# Side-chain edits in a minibinder for holo-[acyl-carrier-protein] synthase

The target was holo-[acyl-carrier-protein] synthase from the Parcubacteria group, a member of the enzyme family that attaches phosphopantetheine to acyl carrier proteins.

Target sequence: MNSVRKNIGFDLVEIARFKKLGKNAPFFKKVFTERERLYCFLYKNPFPHLAGIFAAKEAAAKALGVNKFPFAAIEVRHAPSGKPELWLGGKRIKRVAVSISHTDTAAGAVVIVNGR

Its site combined hydrophobic residues (F18, L21, P26, F27, V31, F54, F71) with polar and charged ones (R17, K20, K30, E58, K62, N67). The 73-residue binder faced it mainly with helices 1 and 4.

Starting binder: SIEEIIEEKTTALQEAALIHGIKIPRSQAKKIVKAVVENKNLKAAKEAIRKIVEKAGKSPRLINFLMMIVTSN

Computed backbone of the complex, before any changes:
């Protein structure tokens, strides 16, 4: 398998750049699914969560090498436990692990693809 | 309408660039969007985006991301 170097993806984003756009930015509709937006806007401050999901989608694209997919086609969902999951085409991608975290100023995510 | 599509995509392009720390003047962003929407000239739009990304010193991956923003519905 020649794609071993695509097993890990990481991304880090500044939350302030999401705050600056405002809640109704057209950008959010192009990159987030409706489910992702509904999840984030359940929080009083949605921007750390928007930034976190964006970082996770970028990390996933890097880990999977999927620059060809529409960005919104990769969906971040949360298990009942709160654990983030990646979905594509309505199916969970079970071979990946996702972790998302943020500070007051930055959000980051790592995606690890389990080998096959 | 086509004008509403152009305005929304122009805003989205500016916003996508700003997330990556790039300010694109609205007139420049609108030219890029019109090249895609009105002229179907993806090559010209991509070249314009490439120059912006390179001038900003950003990763080439950003070129394809910004193209996705202007070409997606």
């Amino acid at each position: 398998m020649n794609s071993v170097r695509k097993n890990i993806g990481f991304d880090l984003v500044e939350i302030a750049r999401f705050k600056k756009l405002g809640k109704n930015a057209p950008f959010f509709k192009k990159v987030f699914t409706e489910r992702e937006r509904l999840y984030c806007f359940l929080y009083k401050n949605p921007f750390p969560h928007l930034a976190g999901i964006f970082a996770a989608k970028e990390a996933a694209a890097k880990a999977l090498g999927v620059n060809k997919f529409p960005f919104a086609a990769i969906e971040v969902r949360h298990a009942p436990s709160g654990k983030p999951e990646l979905w594509l085409g309505g199916k969970r991608i079970k071979r990946v692990a996702v972790s998302i975290s943020h500070t007051d100023t930055a959000a980051g995510a790592v995606v690890i693809v389990n080998g096959r | 309408s086509i004008e509403e599509i152009i305005e929304e995509k122009t805003t989205a392009l500016q916003e996508a660039a700003l997330i990556h720390g790039i300010k694109i003047p609205r007139s420049q962003a609108k030219k890029i969007v019109k090249a895609v929407v009105e002229n179907k000239n993806l090559k010209a739009a991509k070249e314009a985006i490439r120059k912006i990304v390179e001038k900003a010193g950003k990763s080439p991956r950003l070129i394809n991301f910004l193209m996705m923003i202007v070409t997606s519905n």

All structures were computed, and outcomes reflect predicted interface scores, not measured affinities. Each variant was made from, and compared with, the best design so far, called the baseline.

## Helix 4 at the target's N67 and aromatic patch

The edit R to L at position 61 was predicted to diminish binding sharply. The binder's R61 had hydrogen-bonded to the target's N67, which leucine cannot do. The variant had no reliable pose, so the starting design may have depended on that link.

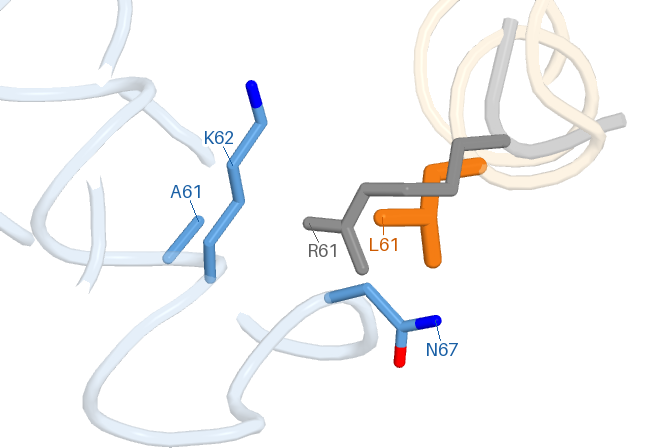
R to L at binder position 61 near target A61, K62 and N67, with the old side chain gray, the new one orange and target residues blue. Dashes in these pictures mark polar contacts in a single prediction; the discussion ignores those that don't recur across predictions.

With F to Y at position 65, the design was predicted to bind far worse. F65 had rested against the target's F27, V31, F54 and F71, and the tyrosine variant could not be placed confidently. The added hydroxyl probably suited this nonpolar patch poorly.

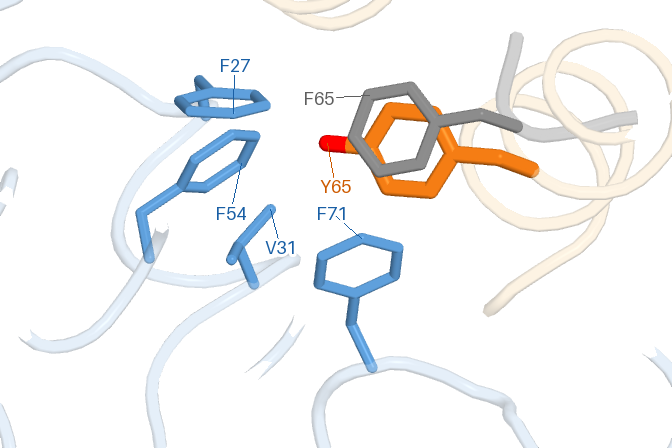
F to Y at position 65, with target F27, V31, F54 and F71.

Changing F to V at position 65 was predicted to be harmful. Valine kept only the contact with the target's F71, suggesting that it was too short to fill the space.

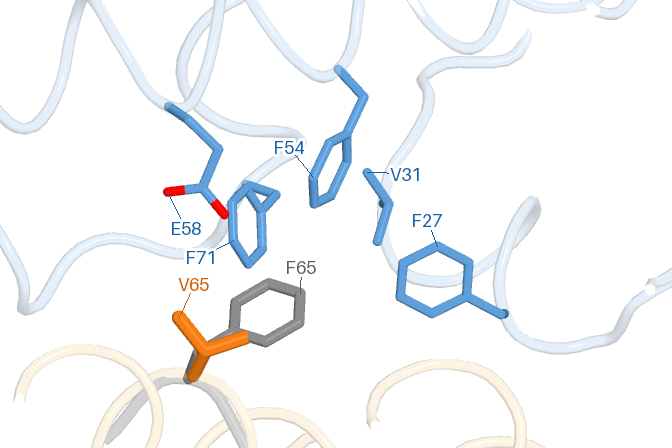
F to V at position 65, with target F27, V31, F54 and F71.

## Helix 1 near the target's F27, F54 and E58

The edit A to M at position 16 was predicted to destabilize the complex severely. Alanine had sat against the target's F27, likely leaving little room for a longer side chain, and no dependable pose emerged with methionine.

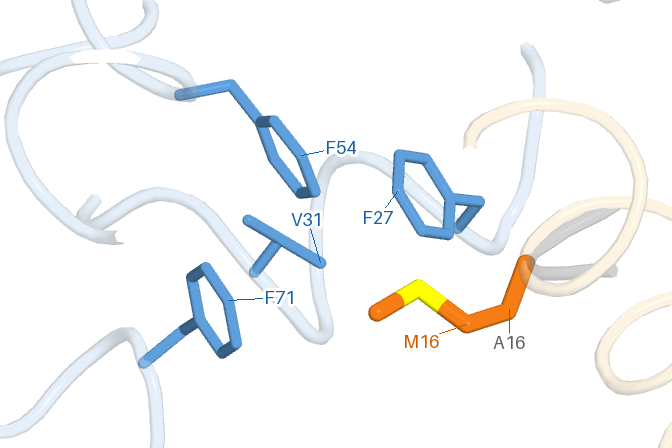
A to M at position 16, with target F27, V31, F54 and F71.

A variant with I to L at position 19 was far inferior by the score. I19 had nestled among the target's R17, F18, L21, F27 and F54, with a backbone hydrogen bond to R17. Leucine is equally large and nonpolar but left the pose uncertain, hinting that isoleucine's shape mattered.

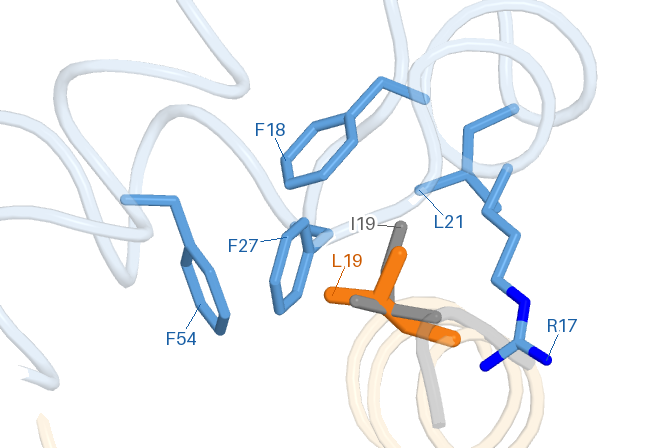
I to L at position 19, with target R17, F18, L21, F27 and F54.

Changing H to K at position 20 was predicted to boost binding. Histidine had only grazed the target's R17, F54 and E58. Lysine lay against F54 and formed a salt bridge with E58, a setting that appeared to suit its hydrocarbon stem and charged tip. This variant became the baseline.

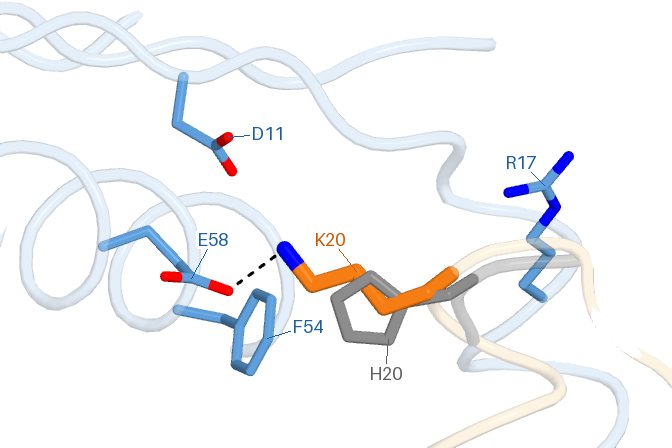
H to K at position 20, with target D11, R17, F54 and E58.

## Both helices around the target's F54

With F to L at position 65, the design was predicted to bind better. Leucine retained the target's F54 and F71 but gave up F27 and V31, while the binder's N64 gained a hydrogen bond to the backbone of target N67. Leucine may have let helix 4 settle more favorably, reaching farther than valine without an aromatic ring's bulk. The edit was carried forward.

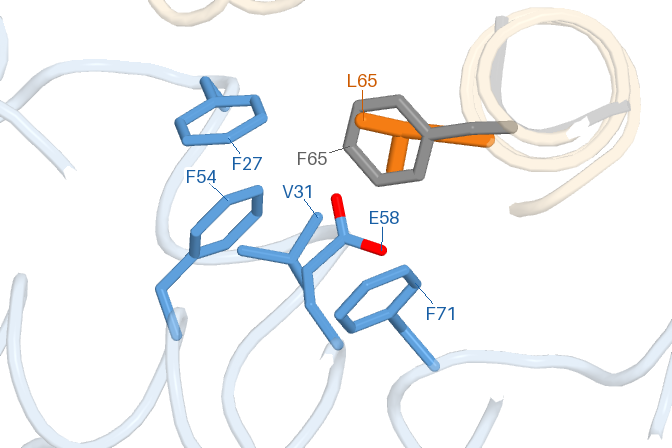
F to L at position 65, with target F27, V31, F54 and F71.

The edit K to A at position 20 was predicted to be very harmful. Alanine could neither pair with the target's E58 nor match lysine's reach across F54, and the model found no convincing pose. This supported a preference for a long, positive side chain here.

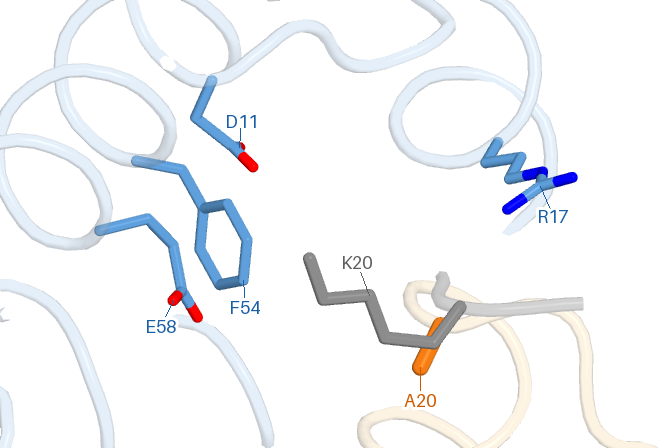
K to A at position 20, with target D11, R17, F54 and E58.

## Helix 1 beside the target's P26

Changing E to Q at position 15 was predicted to be harmless, with no clear gain. Glutamine preserved the contacts with the target's L21, A25 and F27, including the hydrogen bond to the F27 backbone, so the charge seemed dispensable. Elsewhere, binder R61 and S72 lost hydrogen bonds to target V66 and K30, respectively. The baseline stayed.

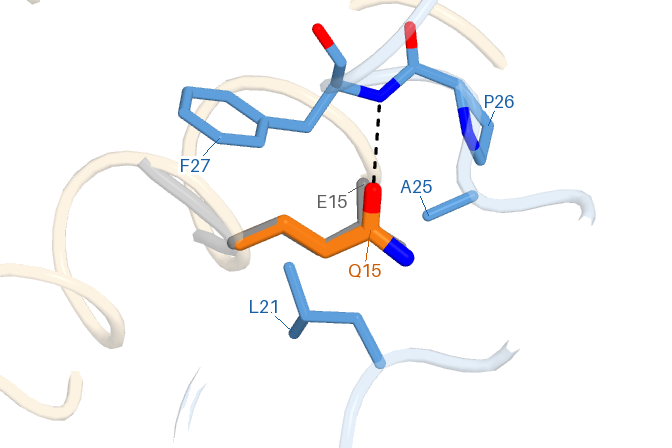
E to Q at position 15, with target L21, A25, P26 and F27.

The variant with E to N at position 8 was about level by the score and was not kept. Both side chains touched the target's P26, a contact that apparently needed no charge. The backbone hydrogen bond from binder S72 to target K30 disappeared at no evident cost.

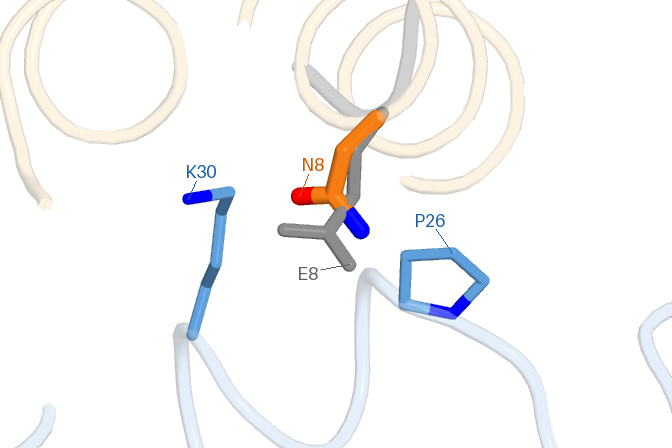
E to N at position 8, with target P26 and K30.

## Helix 4 along the target's V66 and N67

Tried on the current baseline, R to L at position 61 was predicted to leave binding about unchanged and was not adopted. Leucine kept the contact with target K62 but lost arginine's hydrogen bonds to N67 and the backbones of A61 and V66. The same edit had been very damaging earlier, so the binder's K20 and L65 may together have made the pose less dependent on arginine.

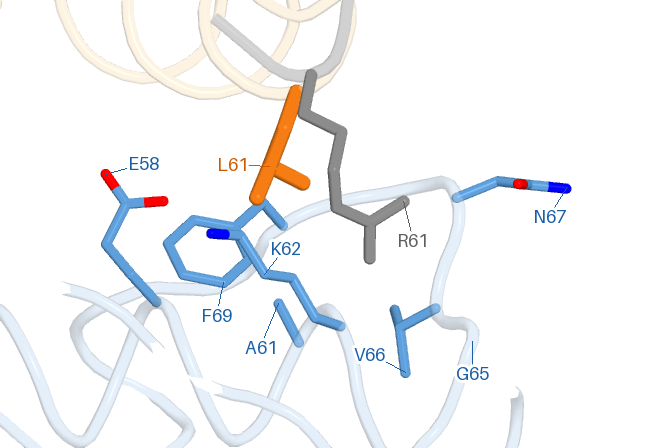
R to L at position 61, with target A61, K62, V66 and N67.

The edit N to R at position 64 was predicted to diminish binding. Arginine kept the hydrogen bond to the target's N67 backbone and also leaned on that residue. However, binder R61 lost its bond to target V66, and binder I69 lost contact with target F27, suggesting that the larger side chain disturbed helix 4.

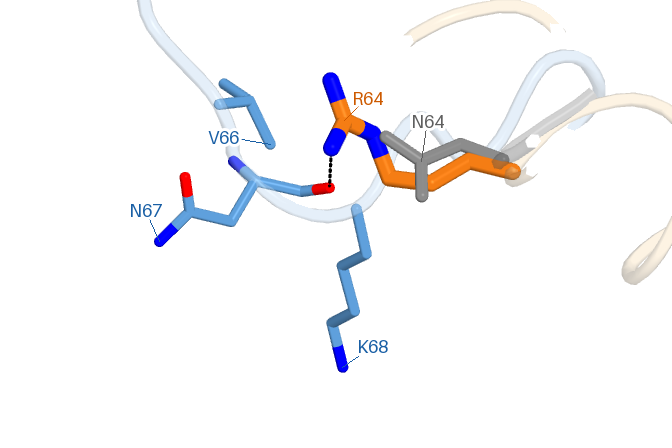
N to R at position 64, with target V66, N67 and K68.

A variant with N to S at position 64 was inferior by the score. Serine scarcely reached the target's N67, and the hydrogen bond was lost. Asparagine seemed long enough to make that bond without crowding the interface.

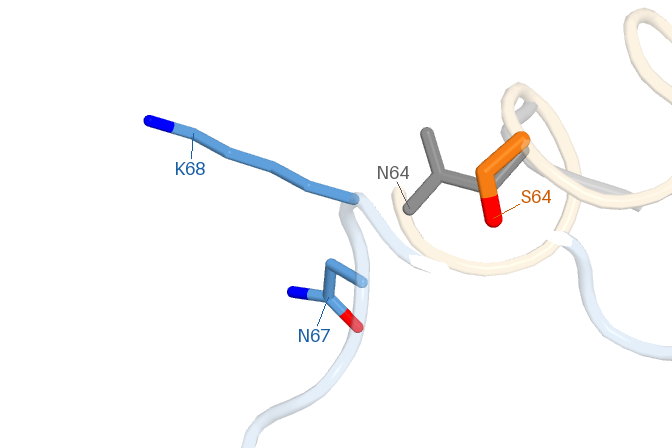
N to S at position 64, with target N67 and K68.

## The end of helix 1 and the following loop

Changing I to K at position 19 was predicted to destabilize the complex greatly. No trustworthy pose remained, plausibly because lysine brought a charge into the nonpolar cluster of target F18, L21, F27 and F54, next to the positive R17.

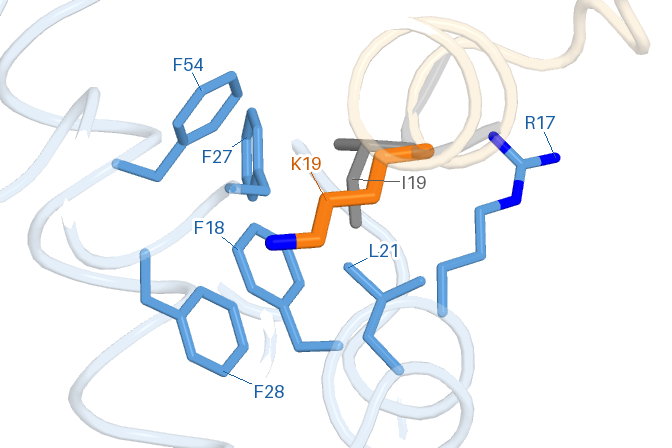
I to K at position 19, laid onto the earlier design's pose, with target R17, F18, L21, F27 and F54.

The edit L to F at position 18 was predicted to be helpful. In the baseline, leucine had only brushed the target's R17 and L21, whereas phenylalanine packed against both and against target K20. The broad ring probably covered their hydrocarbon portions better. Although binder S72 lost its backbone hydrogen bond to target K30, this variant became the baseline.

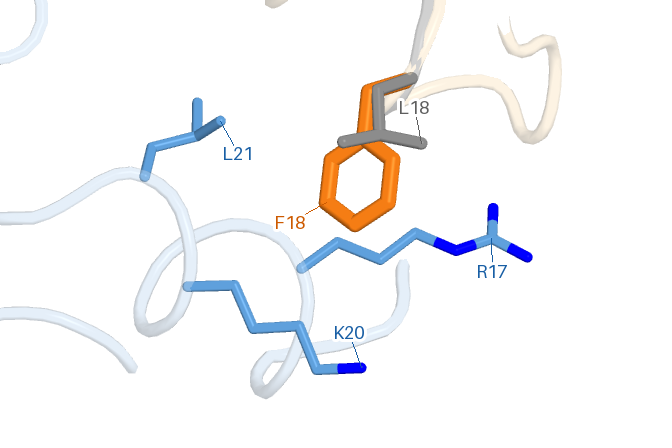
L to F at position 18, with target R17, K20 and L21.

With K to D at position 23, the design was predicted to bind about as well and was not retained. Neither loop residue touched the target consistently, which likely explains why reversing the charge mattered little. The backbone hydrogen bond to target R17 moved from binder I19 to binder F18.

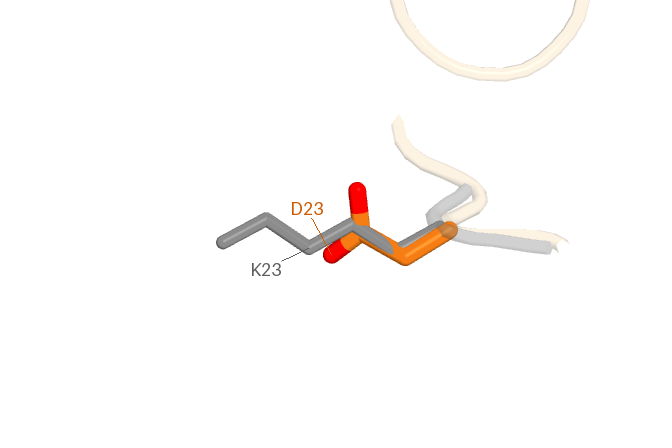
K to D at position 23, with no target residue close enough to be drawn.

The edit A to I at position 16 was predicted to diminish binding greatly. Isoleucine added a contact with target F54 to the one with F27, but binder E8 and A12 lost target P26, while A12 gained F27 and E15 gained P26. The extra bulk appeared to displace helix 1, consistent with the methionine result.

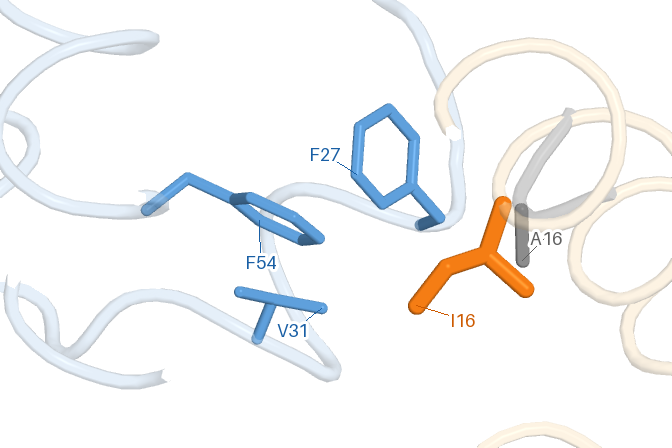
A to I at position 16, with target F27, V31 and F54.

## The interface as a whole

The best design combined H to K at position 20, F to L at position 65 and L to F at position 18. It was predicted to bind far better than the start, with a confidently modelled interface.

Final binder: SIEEIIEEKTTALQEAAFIKGIKIPRSQAKKIVKAVVENKNLKAAKEAIRKIVEKAGKSPRLINLLMMIVTSN

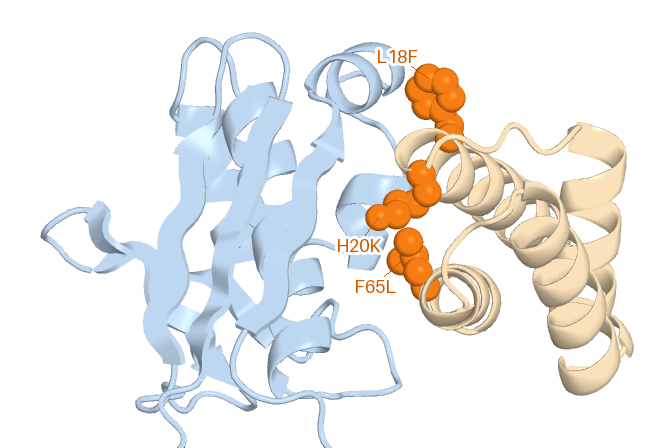
The final complex, with the target pale blue, the binder pale orange and side chains that differ from the start as orange spheres.

On helix 1, the predictions favored isoleucine at position 19 in the target's hydrophobic cluster and a small alanine at 16 against target F27. They also favored phenylalanine at 18 over target R17, K20 and L21, and lysine at 20 to cross target F54 and pair with E58. On helix 4, they favored a medium-sized nonpolar leucine at 65 beside target F71, and asparagine at 64 to bond with the target's N67 backbone.

Positions 8, 15 and 23 tolerated the charge changes tried, while arginine at 61 was replaceable only in the later background. The predictions argued against bulk at 16, altered branching or charge at 19, truncation at 20, a much longer or shorter residue at 64, and tyrosine or valine at 65.